# Building a nanobody around a loop methionine

A single loop methionine sits at the center of this binding site, with binder side chains gathered around it. It belongs to small redox-active disulfide protein 2 from Bacteroidota, and the sequence shown may be one domain of that protein. The binder is a nanobody. Structures and binding outcomes here are all computed; nothing has been measured.

Target sequence: MSRVIKILGTGCPKCQSMTKVVQTVITENNIDASIEKVEDMMDIMKYNIMTTPSLVIDDAITIKGRVPSKDEILALLI

Starting nanobody: QVQLQESGGGLVQAGGSLRLSCAASGRTDNINPMAWFRQTPGKEREFVAAILWADSRTLYADSVKGRLTISRGNAKNTVSLQMNVLKPDDTAVYYCAAEVLGYDENTEYWGQGTQVTVSS

Here is the predicted structure of the unmutated complex.
């Protein structure tokens, strides 16, 4: 079943960088996943967090407030 | 490091009012936003209200619109939550939260919470 990766953030530079790195990892490793951006501040707050960007994998927040490395993202997906 | 201290909680009758306050101390130069969340036992913490510090734009959960108001407090780096027409369902621990923006990463901080109890 295809995984859904959510990126919480309103489009700031760090948010854009996180999106690019996650997409790159997915593409380079042929991972069956899709990226959903959650950009509305009200929707973001419903995740019970205060900092962005945040990376959600399998309904769990995994990275908060920073852009992870490719190796970090790959480790979270395998 | 940032510390958040809530105050103003207590016991109030349904229909009554309370005013909560949260003061930020420490390295507060880049706070944006500040917010209130609440939690009842056995449930996940839920968003109540936020204020974006730069332009004072406010956000409210649908369940509290028209009854609760977030605003800047009188002291620097302080926010208030004016709570009107309180209902028993508003009973919860209210947490203040803040995001501090940094070059490499942004960090969130949470207060210890203040109890609000609304009796019928």
């Amino acid at each position: 079943m295809s995984r859904v990766i959510k990126i919480l953030g309103t489009g700031c530079p760090k948010c854009q960088s996180m999106t690019k790195v996650v997409q790159t990892v997915i593409t380079e490793n042929n991972i069956d996943a899709s990226i959903e951006k959650v950009e509305d501040m009200m929707d973001i707050m419903k995740y019970n967090i205060m900092t962005t960007p945040s990376l959600v994998i399998d309904d769990a927040i995994t990275i908060k407030g920073r852009v992870p490395s490719k190796d970090e993202i790959l480790a979270l997906l395998i | 490091q940032v510390q958040l201290q809530e105050s103003g909680g207590g016991l109030v009758q349904a229909g009554g009012s309370l005013r909560l306050s949260c003061a930020a101390s420490g390295r507060t130069d880049n706070i944006n936003p500040m917010a209130w969340f609440r939690q009842t036992p056995g449930k996940e913490r839920e968003f109540v209200a936020a204020i974006l510090w730069a332009d004072s734009r406010t956000l409210y959960a649908d369940s509290v619109k028209g009854r609760l108001t977030i605003s800047r407090g009188n002291a620097k780096n302080t926010v208030s939550l004016q709570m009107n027409v309180l209902k028993p369902d508003d009973t919860a621990v209210y947490y203040c939260a803040a995001e501090v923006l940094g070059y490499d990463e942004n960090t969130e901080y949470w207060g210890q919470g203040t109890q609000v109890t609304v009796s019928s």

The methionine is target Met50. In the starting model it touches the binder's Pro33, Ala35, Phe37, Ala97, Glu99, Glu108 and Trp110. Nearby, target Met41, Met42 and Met45 offer more greasy surface, Thr51 and Thr52 offer polar groups, and Lys14, Lys64 and Arg66 bring positive charge.

Each mutant below carries one or more substitutions and is compared with the incumbent, the best design so far. A mutant replaces the incumbent only if it is predicted to be better.

## p.Glu108Pro

Q: Glu108 lies in CDR3, facing Met50 and Lys64. What happens when it becomes proline?

A: The mutant scores far below the incumbent, which stays. Glu108 forms a salt bridge with Lys64, hydrogen-bonds to the backbone of Met50, and rests against Met50, Thr51 and Lys64. Proline's side chain has neither charge nor hydrogen-bonding ability, which probably explains much of the loss. The model offers no binding arrangement it trusts.

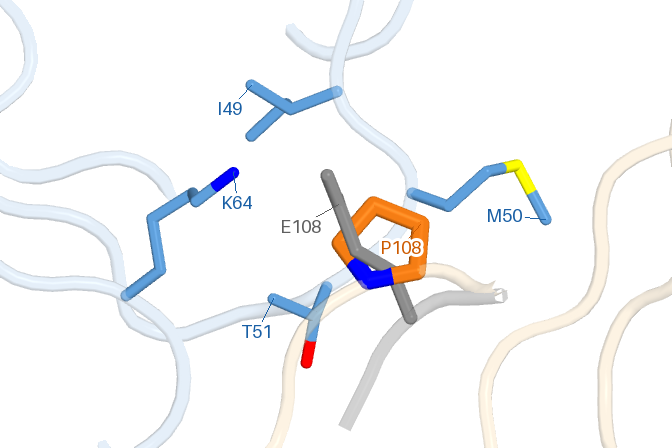
Close-up of p.Glu108Pro, laid onto the earlier design's pose, with the old side chain in gray, the new one in orange and target Ile49, Met50, Thr51 and Lys64 in blue. Each close-up shows one of several predicted models, with close polar atoms joined by dashes; the text counts only contacts that most of the models share.

## p.Pro33Met

Q: Pro33, in CDR1, touches Met50. Does methionine do better here?

A: Yes, it comes out ahead in the prediction and becomes the incumbent. Met33 keeps the contact with Met50 and adds one with Met45. The longer, flexible, nonpolar side chain likely suits this methionine-rich surface. Asn106 of the binder also gains a contact with Lys14.

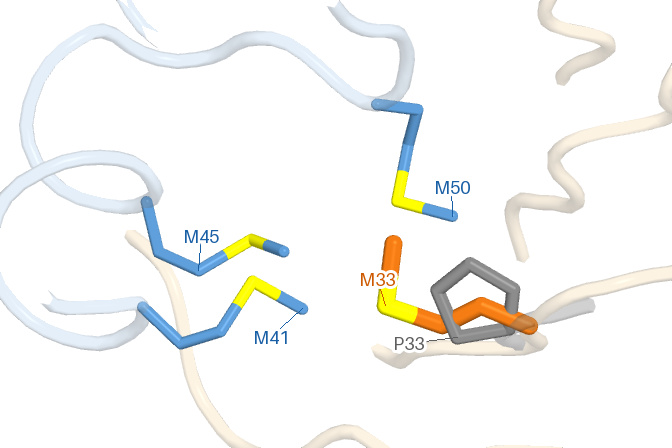
Close-up of p.Pro33Met beside target Met41, Met45 and Met50.

## p.Leu52Ile, p.Ala98Gly, p.Asp104Ser and p.Asn106Gln

Q: One substitution falls in CDR2 and three in CDR3. How does the set fare?

A: It scores far below the incumbent, which is kept. Leu52, Ala98 and Asp104 make only light contacts, but Asn106 is busy: it bonds with Thr51, Thr52 and Gly65 and lies against Lys14. Glutamine is also polar but longer, so it may not fit the same network. With no reliable pose and four simultaneous changes, the blame cannot be assigned.

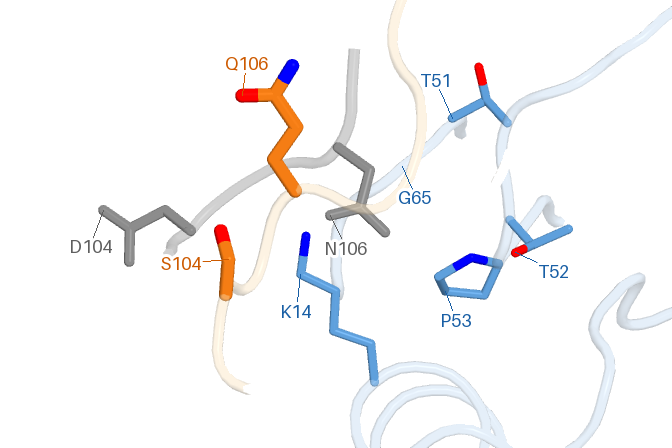
Close-up of p.Asn106Gln and p.Asp104Ser near target Lys14, Thr51, Thr52, Pro53 and Gly65.

## p.Ala97Val, p.Ala98Met, p.Glu99Asp and p.Asn106Gln

Q: All four positions are in CDR3. Can the loop absorb these changes together?

A: The mutant is predicted to diminish binding severely, so the incumbent remains. Ala97 touches Met50, while Glu99 hydrogen-bonds to Thr51 and to the backbone of Thr52. Aspartate keeps the charge of Glu99 but is shorter, which may weaken that reach. Asn106 changes as well, and the prediction finds no dependable placement, so the culprit stays unknown.

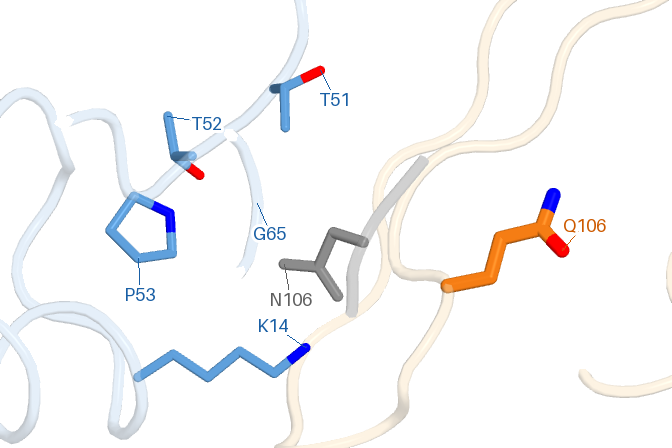
Close-up of p.Asn106Gln near target Lys14, Thr51, Thr52, Pro53 and Gly65.

## p.Leu59Phe

Q: Leu59, in CDR2, sits against Met41 and Met42. Does an aromatic ring change anything?

A: Hardly: the mutant scores about level with the incumbent, which stays. Phe59 touches the same two methionines. Both side chains are nonpolar, which probably makes them interchangeable here.

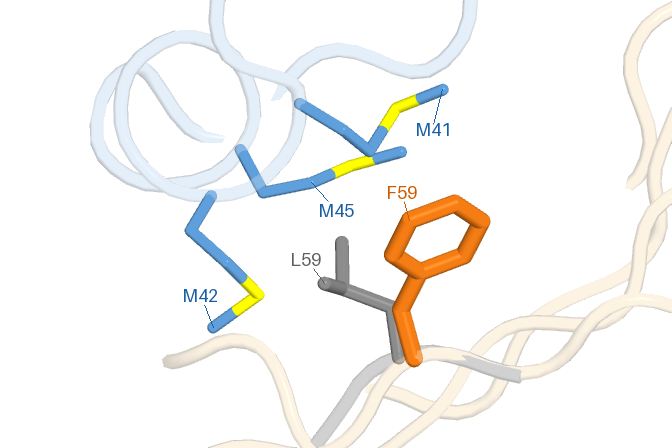
Close-up of p.Leu59Phe beside target Met41, Met42 and Met45.

## p.Met33Leu, p.Leu59Tyr, p.Glu99Gln and p.Asn106Leu

Q: This set spans all three CDRs. What is the combined effect?

A: The mutant falls far behind in the prediction, and the incumbent holds. Two positions serve the methionines, and two bond with the threonine loop. Leucine at 106 has no polar group in its side chain to replace asparagine's hydrogen bond to Thr52, a likely handicap. The model settles on no credible pose, so the four effects cannot be separated.

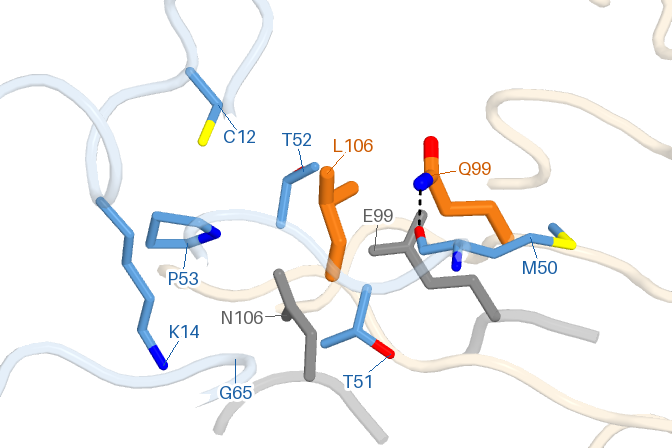
Close-up of p.Asn106Leu and p.Glu99Gln near target Cys12, Lys14, Met50, Thr51, Thr52, Pro53 and Gly65.

## p.Leu59Arg, p.Glu99Gln, p.Asp104Gln and p.Asn106Glu

Q: Here arginine enters CDR2 while three polar CDR3 residues change. Is the exchange tolerated?

A: It scores far below the incumbent, which is retained. Leu59 has been lying on Met41 and Met42, and arginine puts a charge on that greasy patch, a plausible cost. Glu99 and Asn106 also change, and again no convincing pose emerges to show what each contributes.

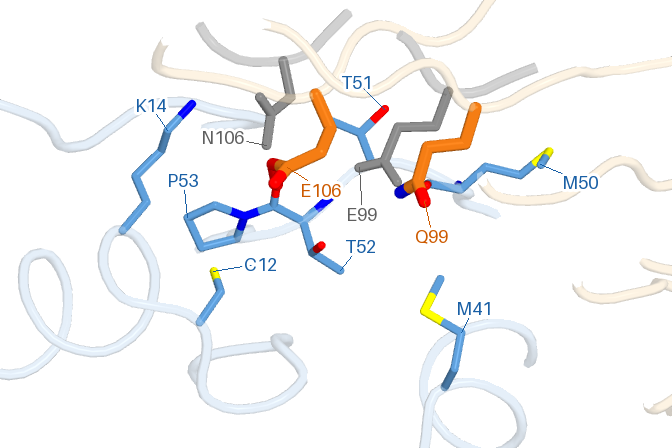
Close-up of p.Asn106Glu and p.Glu99Gln near target Cys12, Lys14, Met41, Met50, Thr51, Thr52 and Pro53.

## p.Leu52Phe, p.Tyr103Arg, p.Glu105Arg and p.Asn106Asp

Q: Two arginines and an aspartate join CDR3, with phenylalanine in CDR2. What does the new charge pattern do?

A: The mutant comes out plainly behind in the prediction, so the incumbent stays. Asp106 gains a salt bridge with Lys14 and keeps the backbone bond with Gly65, but the bonds to Thr51 and Thr52 disappear. Those from Glu99 go too, as do the backbone bonds from residues 102 and 103 to Lys14. Arg105 sits close to Arg66, where like charges probably repel. Phe52 finds no steady partner.

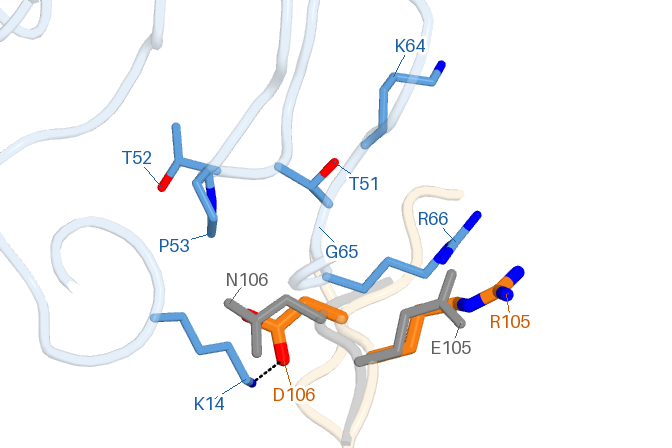
Close-up of p.Asn106Asp and p.Glu105Arg near target Lys14, Thr51, Thr52, Pro53, Lys64, Gly65 and Arg66.

## p.Leu52Pro, p.Asn106Gln, p.Thr107Asp and p.Glu108Arg

Q: Glu108, the partner of Lys64, now becomes arginine alongside three other changes. What follows?

A: The mutant is predicted to diminish binding by a wide margin, leaving the incumbent in place. Arginine reverses the charge facing Lys64, so attraction probably gives way to repulsion. The other substitutions may contribute, and the model yields no pose firm enough to tell.

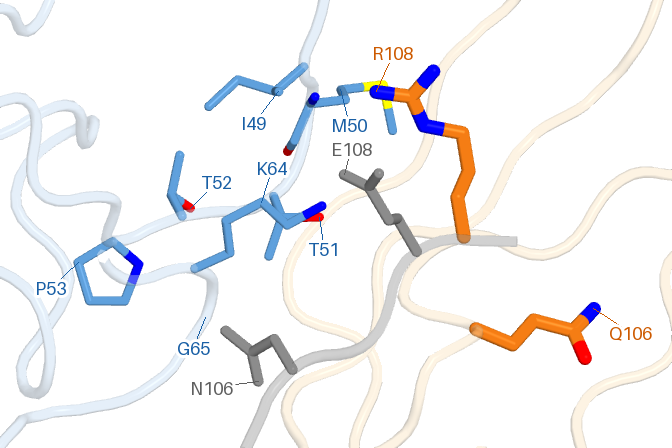
Close-up of p.Glu108Arg and p.Asn106Gln near target Ile49, Met50, Thr51, Thr52, Pro53, Lys64 and Gly65.

## p.Leu59Arg, p.Glu99Arg, p.Gly102Thr and p.Thr107Leu

Q: Two arginines arrive in CDR2 and CDR3, plus two smaller changes in CDR3. Do new contacts make up for old ones?

A: No, the mutant scores far below the incumbent, which stays. Arg59 gains a salt bridge with Asp43, and Arg99 bonds with Thr52 and the backbone of Met50. But the backbone bonds from residues 102 and 103 to Lys14 vanish, as do Glu105's contact with Arg66 and Asn106's with Lys14. The lost contacts around the basic residues may outweigh the gains, though no single substitution can be blamed.

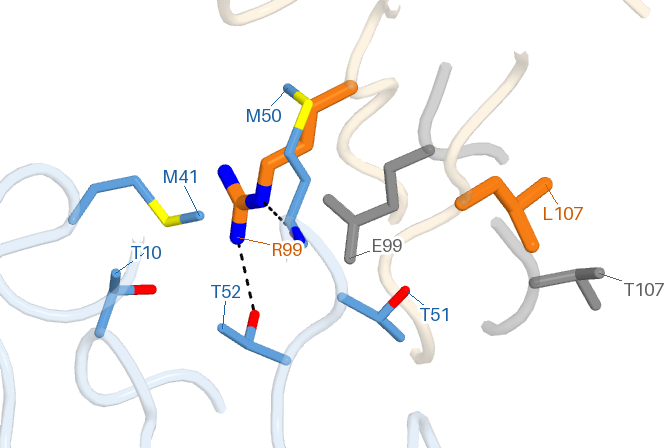
Close-up of p.Glu99Arg and p.Thr107Leu near target Thr10, Met41, Met50, Thr51 and Thr52.

## p.Leu52Val, p.Ala98Phe, p.Asn106Gln and p.Glu108Ile

Q: Glu108 turns nonpolar, and three neighbors in CDR2 and CDR3 change too. Can greasy contact stand in for charge?

A: The mutant lands far behind in the prediction, and the incumbent remains. Ile108 still touches Met50, but an uncharged side chain cannot form the salt bridge with Lys64, a likely part of the loss. Gln106 does bond with Thr52 and the backbone of Met50. The whole pose shifts, however, so the effects are mixed.

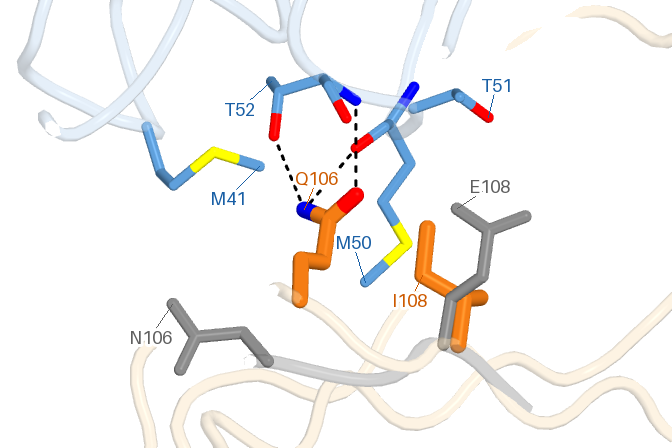
Close-up of p.Asn106Gln and p.Glu108Ile, with the old binder laid onto the new pose, near target Met41, Met50, Thr51 and Thr52.

## p.Leu52Phe, p.Ser56Asn, p.Tyr103Glu and p.Glu105Gln

Q: Phenylalanine returns at 52, now with Asn56 in CDR2 and Glu103 and Gln105 in CDR3. How does this group compare?

A: It scores above the incumbent and takes its place. Phe52 makes firmer contact with Met41 than leucine did. Gln105 stays against Arg66 and adds a hydrogen bond to the backbone of Lys64. Residue 103 keeps its backbone bond to Lys14, and residue 56 has no steady contact before or after. The added contacts at 52 and 105 plausibly help, but the credit belongs to the group.

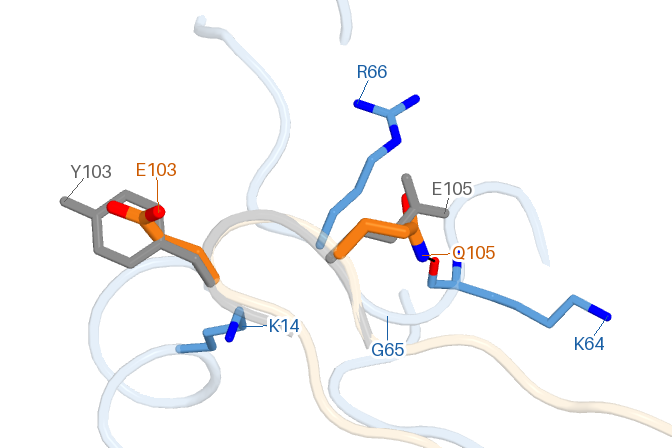
Close-up of p.Glu105Gln and p.Tyr103Glu near target Lys14, Lys64, Gly65 and Arg66.

## p.Glu108Asp

Q: Aspartate keeps the negative charge of Glu108 in CDR3. Is charge enough?

A: Not quite: the mutant comes out plainly behind, so the incumbent stays. The salt bridge with Lys64 survives, but the hydrogen bond to the backbone of Met50 is lost. Aspartate's shorter side chain is the likely reason.

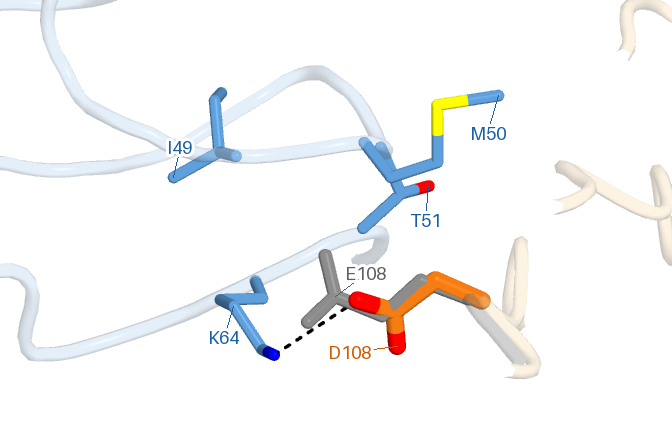
Close-up of p.Glu108Asp near target Ile49, Met50, Thr51 and Lys64.

## p.Ala98Ile

Q: Ala98, in CDR3, only grazes Met50. Does a larger nonpolar side chain gain more?

A: The prediction barely moves, and the incumbent is kept. Ile98 still only brushes Met50, so its extra bulk probably finds little to hold. Glu108 gains a hydrogen bond to the backbone of Thr51, without a noticeable benefit.

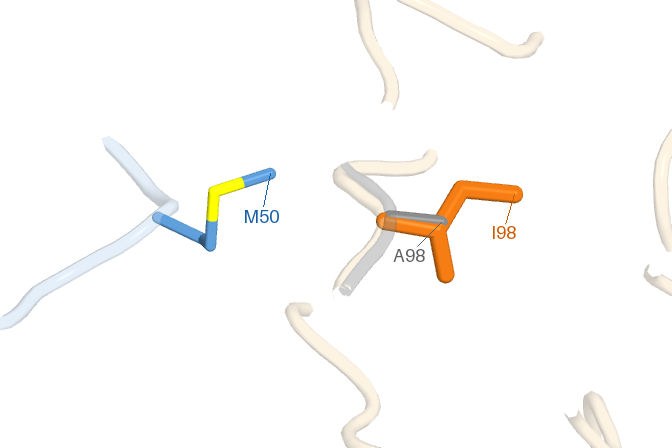
Close-up of p.Ala98Ile beside target Met50.

## p.Ala35Leu, p.Asp104Ser, p.Asn106Ile and p.Thr107Ile

Q: One CDR1 residue and three CDR3 residues change, mostly toward larger nonpolar side chains. Does the site accept them?

A: The mutant scores far below the incumbent, which stays. Ala35 sits against Met50, where leucine's bulk may be hard to fit. Isoleucine at 106 also removes a polar side chain that bonds to the backbone of Thr52. No trustworthy pose is available to weigh one against the other.

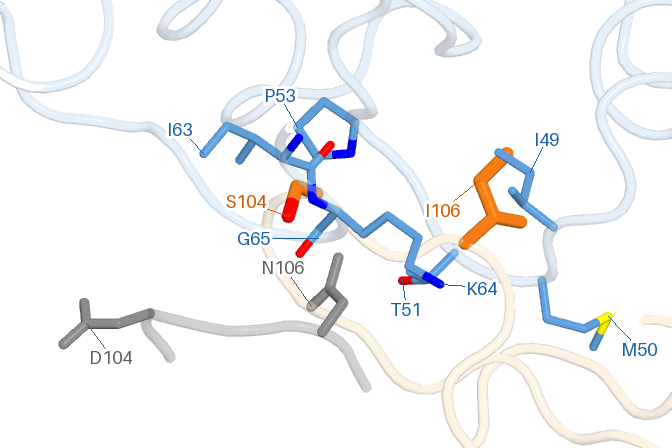
Close-up of p.Asn106Ile and p.Asp104Ser, laid onto the earlier design's pose, near target Ile49, Met50, Thr51, Pro53, Ile63, Lys64 and Gly65.

## p.Ala35Pro, p.Phe52Leu, p.Glu99Asp and p.Asn106Val

Q: Phe52 reverts to leucine while Ala35, Glu99 and Asn106 also change. What is the result?

A: Predicted binding drops sharply, and the incumbent holds. Valine at 106 cannot supply asparagine's side-chain hydrogen bond, one probable cost. The other three positions also touch the target, and the model commits to no pose, so their shares remain open.

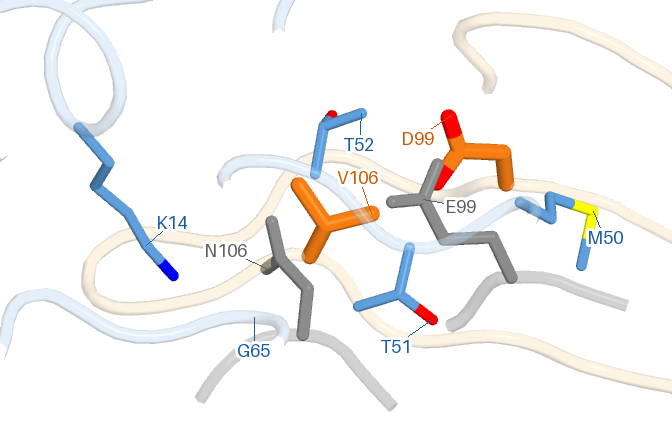
Close-up of p.Asn106Val and p.Glu99Asp near target Lys14, Met50, Thr51, Thr52 and Gly65.

## p.Glu103Lys

Q: Residue 103, in CDR3, bonds to Lys14 through its own backbone. Does reversing its side-chain charge matter?

A: Apparently not: the mutant scores about the same, and the incumbent stays. The backbone bond to Lys14 persists, which suggests that the side chain itself has little influence here.

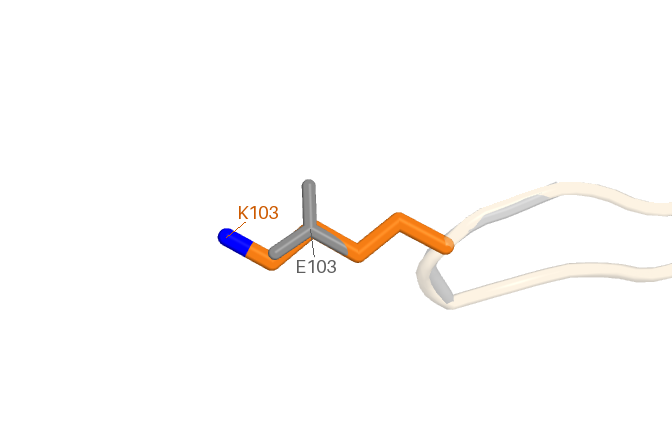
Close-up of p.Glu103Lys, where no target residue is close enough to be drawn.

## The best design

The overall best is the starting nanobody with p.Pro33Met, p.Leu52Phe, p.Ser56Asn, p.Tyr103Glu and p.Glu105Gln. It is predicted to bind far better than the start, though confidence in its modelled interface is only moderate.

Best design: QVQLQESGGGLVQAGGSLRLSCAASGRTDNINMMAWFRQTPGKEREFVAAIFWADNRTLYADSVKGRLTISRGNAKNTVSLQMNVLKPDDTAVYYCAAEVLGEDQNTEYWGQGTQVTVSS

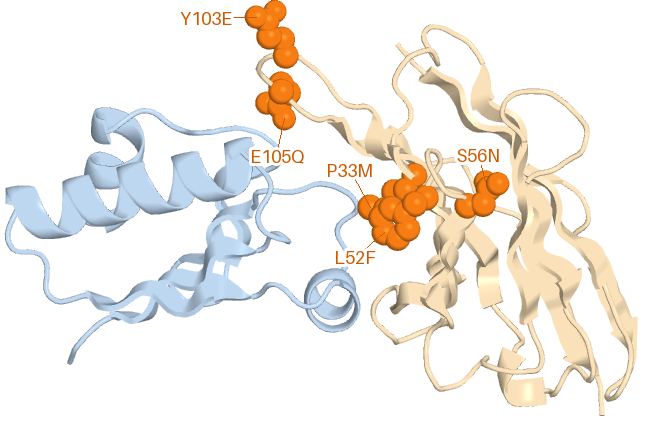
The whole final complex, with the target in pale blue, the binder in pale orange and the side chains that differ from the start as orange spheres.

## What this target wants from a binder

The predictions favor nonpolar side chains over the target's methionines. Methionine at 33 beats proline on its own. At 59, leucine and phenylalanine look equivalent, while arginine and tyrosine appear only in losing groups. Phenylalanine at 52 belongs to one winning group and one losing group, so its support is weaker.

Position 108 gives the clearest lesson: keep glutamate. Proline and aspartate both do worse alone, so negative charge and length both seem to matter near Lys64 and Met50.

Asn106 and Glu99 link the binder to the threonine loop. Every replacement tried at either position sits in a losing group, which favors leaving both alone without proving that either is essential. The same caution covers Ala35 and Ala97, small residues against Met50.

Near Arg66, glutamine at 105 appears in a winning group and arginine in a losing one, so adding positive charge there looks unwise. Positions 98 and 103 seem more forgiving, since isoleucine at 98 and lysine at 103 change little when tested alone.